Researcher: The target is a C2 domain-containing protein from Pentapetalae.

Target sequence: MDSPSSGGGGGFGSSPKEAPKSSSLMDSLLGLLRIRVKRGVNLAVRDVRSSDPYVVIKMAKQKLKTRVIKKDVNPQWNEDLTLSISDPDLPIKLTVYDHDTFSKDDKMGDAEFYIKGFVEAMRMDLHGLPAGTVVTREQPSRQNCLAEESCITWTDGKISQDLCLRLRNVECGEVELSLHWIDLPGSKGL

Starting minibinder: NILEEMLEELAEQARTGEINKENVADAMERGLEIAELMDPDDEDFDDAFAAFNDFLSAVIDIVQ

Computed backbone of the complex, before any changes:
Amino acid sequence: MDSPSSGGGGGFGSSPKEAPKSSSLMDSLLGLLRIRVKRGVNLAVRDVRSSDPYVVIKMAKQKLKTRVIKKDVNPQWNEDLTLSISDPDLPIKLTVYDHDTFSKDDKMGDAEFYIKGFVEAMRMDLHGLPAGTVVTREQPSRQNCLAEESCITWTDGKISQDLCLRLRNVECGEVELSLHWIDLPGSKGL
Amino acid sequence: NILEEMLEELAEQARTGEINKENVADAMERGLEIAELMDPDDEDFDDAFAAFNDFLSAVIDIVQ
């Protein structure tokens, strides 16, 4: 009996075309934003002589937390938290908390930032530029939480941004972050 | 929590190589679908989202 598996055309794997999904989540995903929460600087005291700080980052329904660092108002987390990005116009909100094992955690200030400038830089044609080229400089203003100029920088096909955020609703403190982008195969992309 | 367990299984599949560059897009769609079911008002939300973040970290290691 000839077994024409080799002669049978592709009887398998014609993608059965389901009706298009109107809400495929990968079709709306631009990519992943990696936020390195580097450190806190001169954070407020909430427990006698110190604090046990951790950072919460929120964007829409996404919520990410760093580990707690005990007794340190200048904590060095150096921890990567990742957001999935479908709507880049939404604010990213950051809150610092003082962890207490036996009572409610106190807030140590908050900030927010937007990634529109970062995403716009990702869409530019930058190939061929020298490593370390500053693409955009974002300035502190009354409308943002920047404590200092934030540079968006190009290095060999990758964009990064450094941010230093001055915390609100608190007597002192800053948080330093860096941003990186991860492309995903099969997503909408930028 | 069932959503946390599903996301932990995805993260494990990514770490073992069952999820790879050829199928990571399908795995990511499933992870996003599970994440859409999470309710911020549930007491289990933080644990489920931590599992999702672990899965995303494993995906990053695959695609970088």

Modeller: All structures and effects on binding here are computed estimates, not measurements.

Researcher: With the starting binder as the template, what does Q64->P do to complex formation?

Modeller: It is predicted to be disfavoured. Q64, the binder's last residue, rests against target I182, whereas proline makes no lasting contact. Losing that packing probably explains the decline.

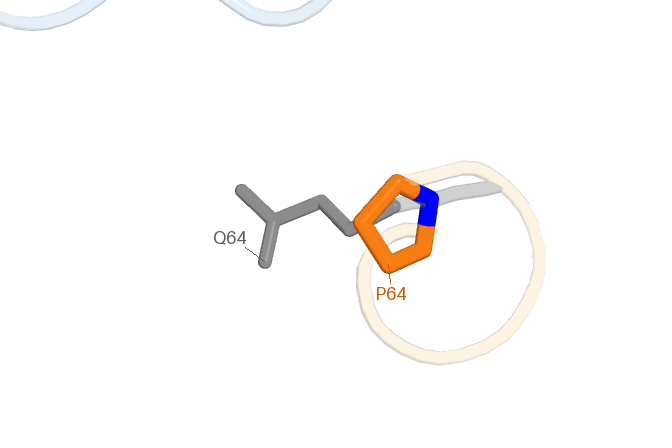
Q64->P, with no target residue near enough to draw; close-ups show old side chains gray, new ones orange and target residues blue. These views use one predicted model apiece and draw its polar contacts as dashes; the description keeps to bonds found in a majority of the models.

Researcher: How does a candidate with I34->V, M38->L and A48->Q compare with the template?

Modeller: Likely comparable, so the template stays. Positions 34 and 48 have no stable target contact before or after. Loop residue 38 hydrogen-bonds to target K61 through its backbone, which leucine can also do.

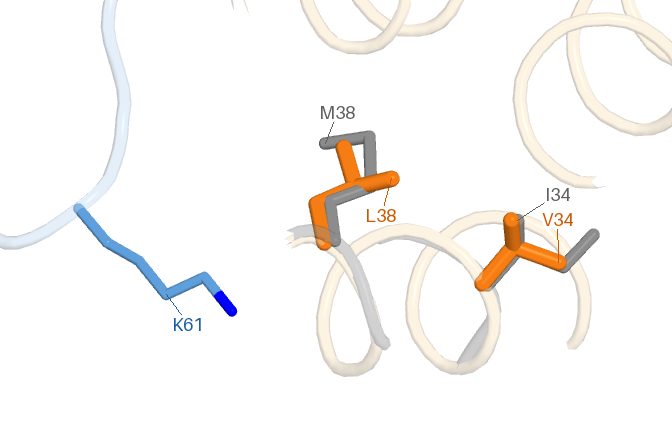
M38->L and I34->V, with target K61.

Researcher: Is binding lower or higher after D46->Q?

Modeller: Predicted lower. D46 in helix 3 forms salt bridges with target K63 and K65. Neutral glutamine instead hydrogen-bonds to the target backbone at K61 and K63, and the pose shifts. The negative charge appears to matter.

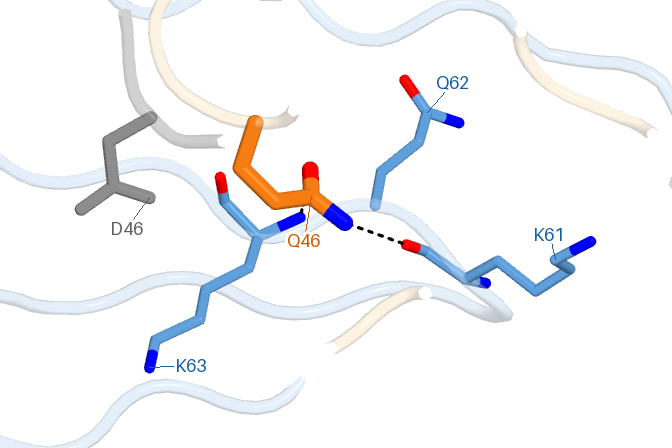
D46->Q, with target K61, Q62 and K63.

Researcher: What do A25->Y, N53->Y and Q64->N do to complex formation?

Modeller: It is predicted to be strongly disfavoured, with no reliable pose. In the template, A25 grazes the target, Q64 meets target I182, and N53 touches target L64 and hydrogen-bonds to the T82 backbone. Bulky tyrosines may crowd the interface, but no edit is isolated.

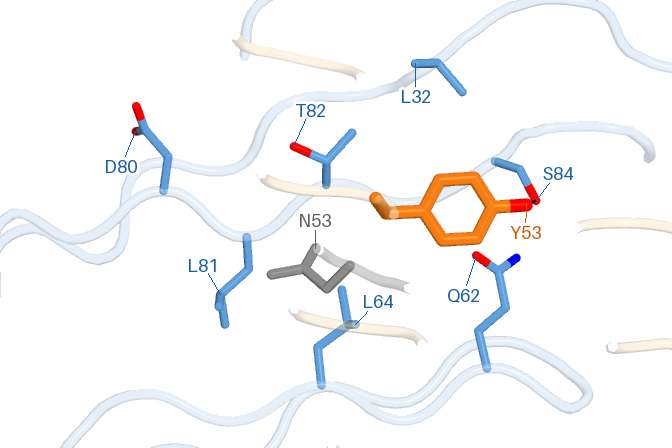
N53->Y, with target residues including L64, L81 and T82.

Researcher: How does V63->A compare with the template?

Modeller: Binding is likely impaired. V63, ending helix 3, contacts target L184 and P185; the smaller alanine reaches only P185. Binder N53 also loses its contacts, suggesting that valine helps seat the helix.

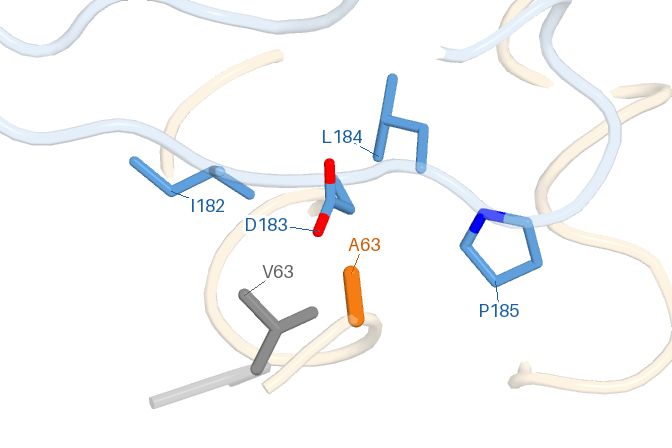
V63->A, with target I182 to P185.

Researcher: Is binding lower or higher after N53->Q?

Modeller: Predicted higher, and this candidate becomes the template. Glutamine keeps the contact with target L64 and the hydrogen bond to the T82 backbone, and adds packing against T82. Its extra methylene plausibly spans the gap from helix 3 to that strand better.

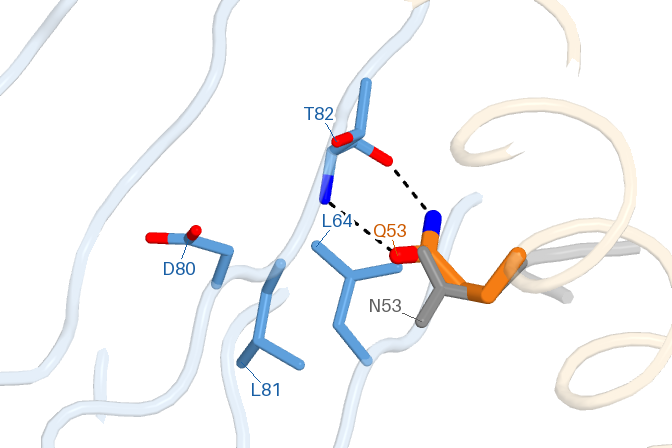
N53->Q, with target L64, D80, L81 and T82.

Researcher: What happens to complex formation with E29->N, L32->K and Q53->N?

Modeller: It is predicted to be strongly disfavoured, and the binder's placement is uncertain. In helix 2, E29 hydrogen-bonds to the backbone of target L25 and M26, while binder L32 lies against both. Shortening E29 and putting a charge on that hydrophobic patch could both hurt, besides undoing the gain at 53.

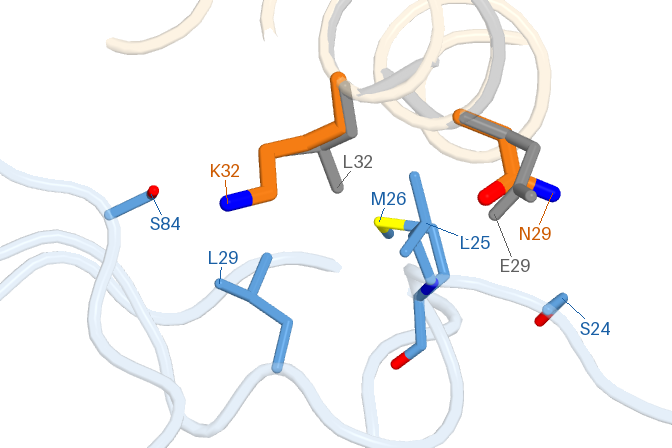
E29->N and L32->K overlaid on the template's pose, with target residues including S24, L25 and M26.

Researcher: How do N20->F, R30->F and F49->L fare against the template?

Modeller: Binding is likely impaired. Positions 20 and 30 make no lasting target contact either way. F49 in helix 3 covers target Q62, K63 and L64, while leucine misses Q62. Losing the broad ring is a plausible cause, though the other edits may contribute.

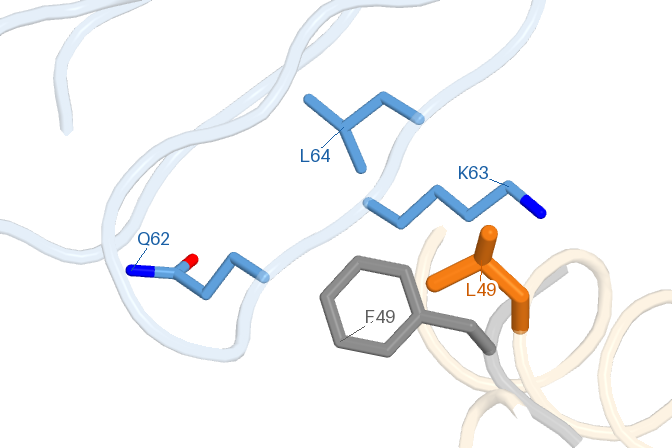
F49->L, with target Q62, K63 and L64.

Researcher: Is binding lower or higher after E22->D, R30->E and E33->P?

Modeller: Predicted much lower. Positions 22 and 30 stay off the interface, and residue 33 still touches target L25. However, binder E29 loses its hydrogen bond to target M26, and binder D46 its salt bridge to target K63. Proline, lacking a backbone NH, may distort helix 2, although the charge reversal at 30 could also matter.

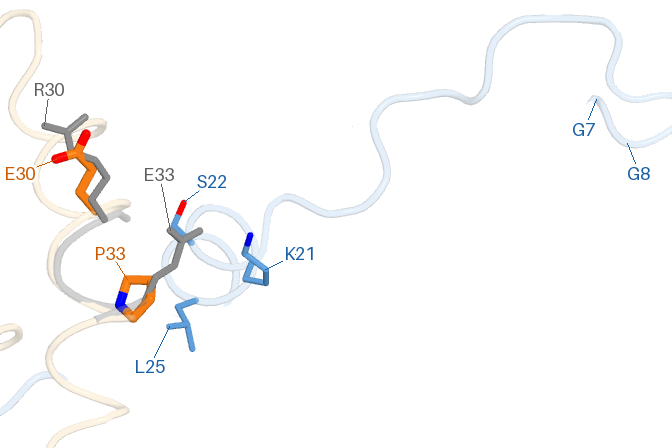
E33->P and R30->E, with target residues including K21, S22 and L25.

Researcher: What do N20->V, M28->A and I60->L do to complex formation?

Modeller: It is predicted to be strongly disfavoured, without a dependable pose. N20 has no stable target partner, but M28 in helix 2 contacts target M26 and L184, and I60 in helix 3 nestles among target L32, T82 and I182. Altering both hydrophobic contacts may loosen both helices' hold.

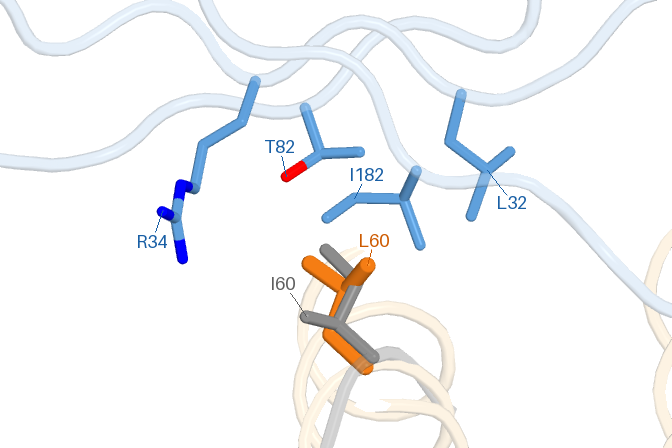
I60->L, with target L32, R34, T82 and I182.

Researcher: How do E22->T, M28->L and I60->L compare with the template?

Modeller: Binding is likely greatly impaired, again with no trustworthy pose. E22 lies off the interface. Leucine keeps positions 28 and 60 hydrophobic, so side-chain shape may matter at one or both.

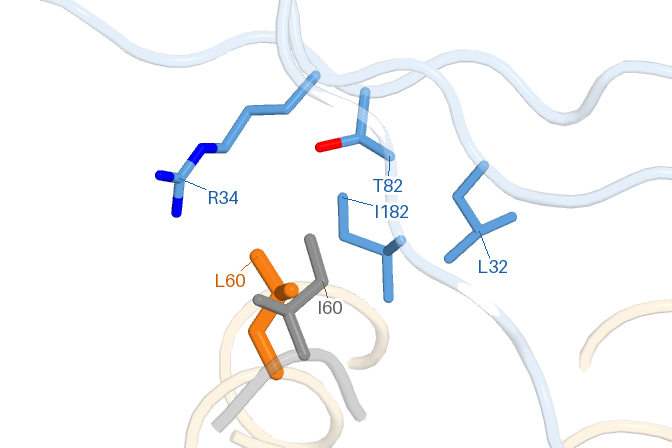
I60->L in this candidate, with target L32, R34, T82 and I182.

Researcher: Is binding lower or higher after S57->N?

Modeller: Neither; it is predicted to be essentially the same, and the template stays. S57 in helix 3 has no persistent target contact, and asparagine only brushes target R34 and T82, apparently too lightly to matter.

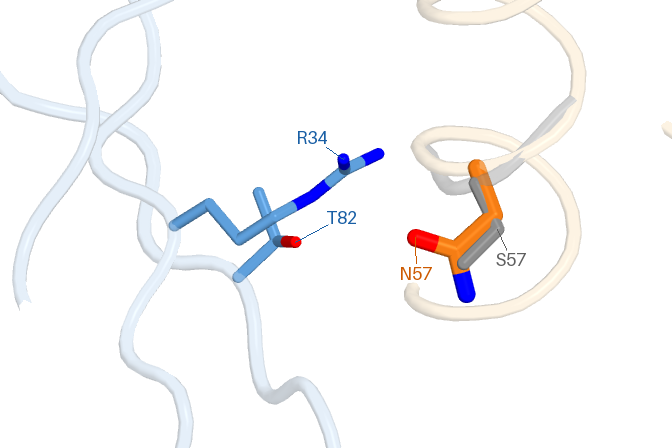
S57->N, with target R34 and T82.

Researcher: What happens to complex formation with E29->F, D46->W and Q53->Y?

Modeller: It is predicted to be strongly disfavoured, and no convincing pose emerges. Aromatics replace three polar anchors: E29 and Q53, which hydrogen-bond to the target backbone, and D46, which pairs with target lysines. Lost bonds and added bulk could each contribute.

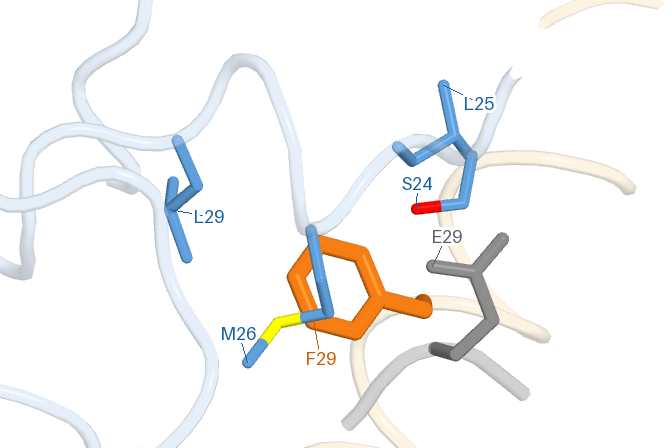
E29->F overlaid on the template's pose, with target S24, L25, M26 and L29.

Researcher: How do N20->Y, E22->Q and I60->L fare against the template?

Modeller: Binding is likely greatly impaired, with the pose unresolved. Of the original residues, only I60 steadily contacts the target. Every candidate carrying I60->L so far fares this way, suggesting that isoleucine's beta-branched shape suits the site, though each also alters the binder's loop at 20 or 22.

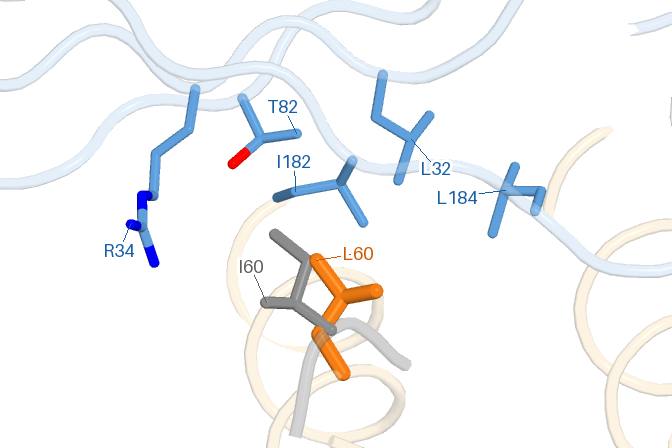
I60->L, with target L32, R34, T82, I182 and L184.

Researcher: Is binding lower or higher after E22->S, A35->E and Q64->R?

Modeller: Predicted lower. Position 22 remains off the interface, and residue 35 only skims the target around K61 either way. In this template Q64 lightly touches target R34, K158 and I182. Arginine brings positive charge close to the first two, so repulsion may contribute.

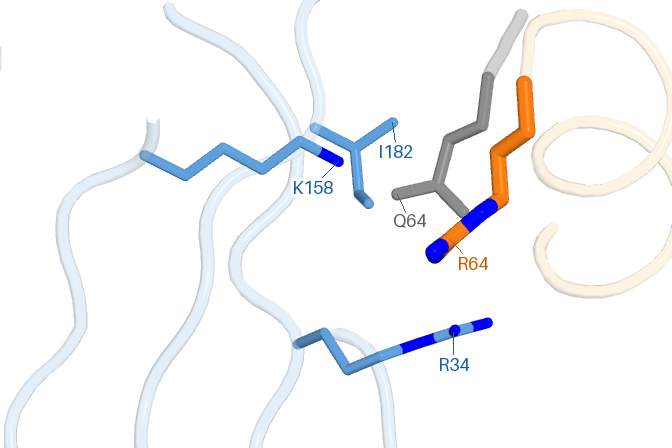
Q64->R, with target R34, K158 and I182.

Researcher: What does E29->Y do to complex formation?

Modeller: It is predicted to be strongly disfavoured. Glutamate lies against target S24, L25 and M26 and hydrogen-bonds to the backbone of the latter two. Tyrosine keeps only the M26 packing. The carboxylate probably caps exposed NH groups at the start of that target helix, a role tyrosine fills poorly.

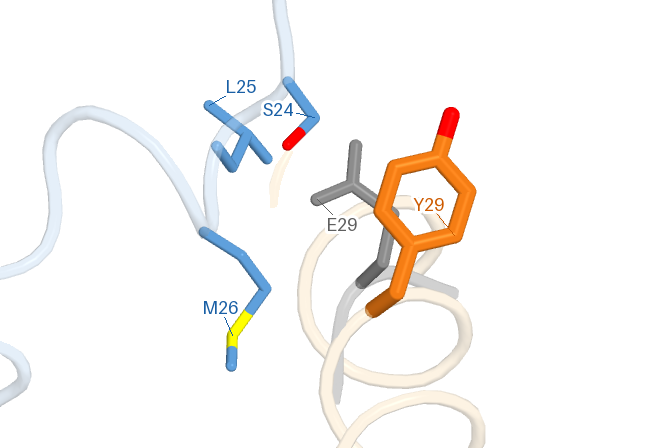
E29->Y, with target S24, L25 and M26.

Researcher: How do R30->G, E36->K and L56->F compare with the template?

Modeller: Binding is likely greatly impaired, and the contacts do not explain why. Position 30 still has none, K36 retains target L25 and K61, and F56 adds target S84 to L32 and T82. Glycine might destabilise helix 2, lysine might repel target K61, or phenylalanine might fit poorly.

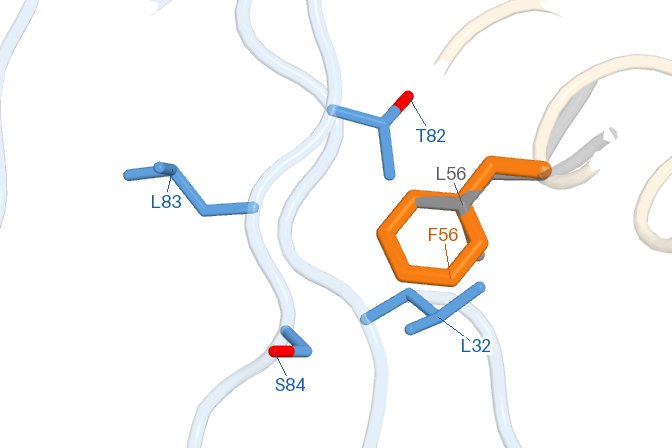
L56->F, with target L32, T82, L83 and S84.

Researcher: Is binding lower or higher after V24->I, A35->N and S57->N?

Modeller: Predicted higher, making this the template. Where A35 in helix 2 only grazes target K61, N35 hydrogen-bonds to its backbone. N57 gains a hydrogen bond to target T82, while residue 24 trades packing against target P185 for a light touch on L184. Elsewhere, binder D41 gains a salt bridge with target K58, and some packing is lost. Since S57->N alone changes little, the gain probably needs at least one of the other edits.

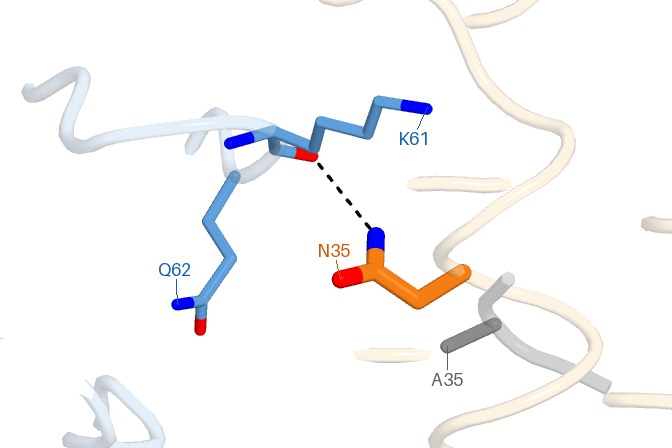
A35->N, with target K61 and Q62.

Researcher: Which design is best overall?

Modeller: This template, carrying V24->I, A35->N, N53->Q and S57->N. It is predicted to bind far better than the start, with a confidently modelled interface.

Its sequence: NILEEMLEELAEQARTGEINKENIADAMERGLEINELMDPDDEDFDDAFAAFQDFLNAVIDIVQ

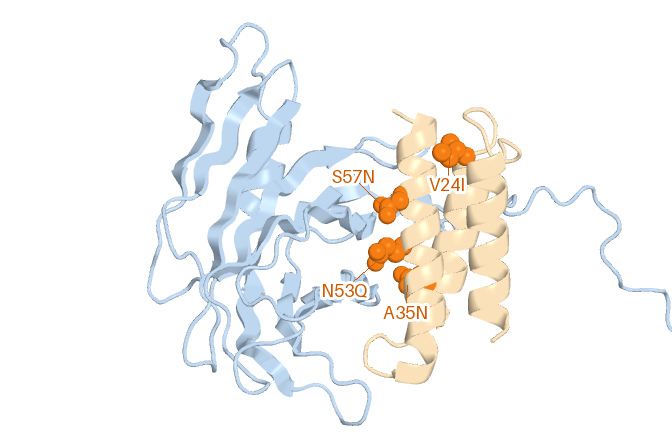
The final complex, with the target pale blue, the binder pale orange and side chains differing from the start as orange spheres.

Researcher: What does this target want from a binder?

Modeller: The predictions favour two acidic anchors: E29 against the backbone of target L25 and M26, and D46 beside target K63 and K65. They also favour glutamine at 53, reaching the strands around target L64 and L81, and, less certainly, asparagines at 35 and 57 bonding to target K61 and T82.

The favoured hydrophobic contacts put binder M28 and L32 around target M26, F49 across target K61 to K63, L56 and I60 around target T82, and valine rather than alanine at 63 against target P185.

Single edits argue against tyrosine at 29, a neutral amide at 46 and proline at 64. Combined edits warn more tentatively against leucine at 60, positive charge at 32 or 64, tyrosine at 53, and proline or glycine within helix 2.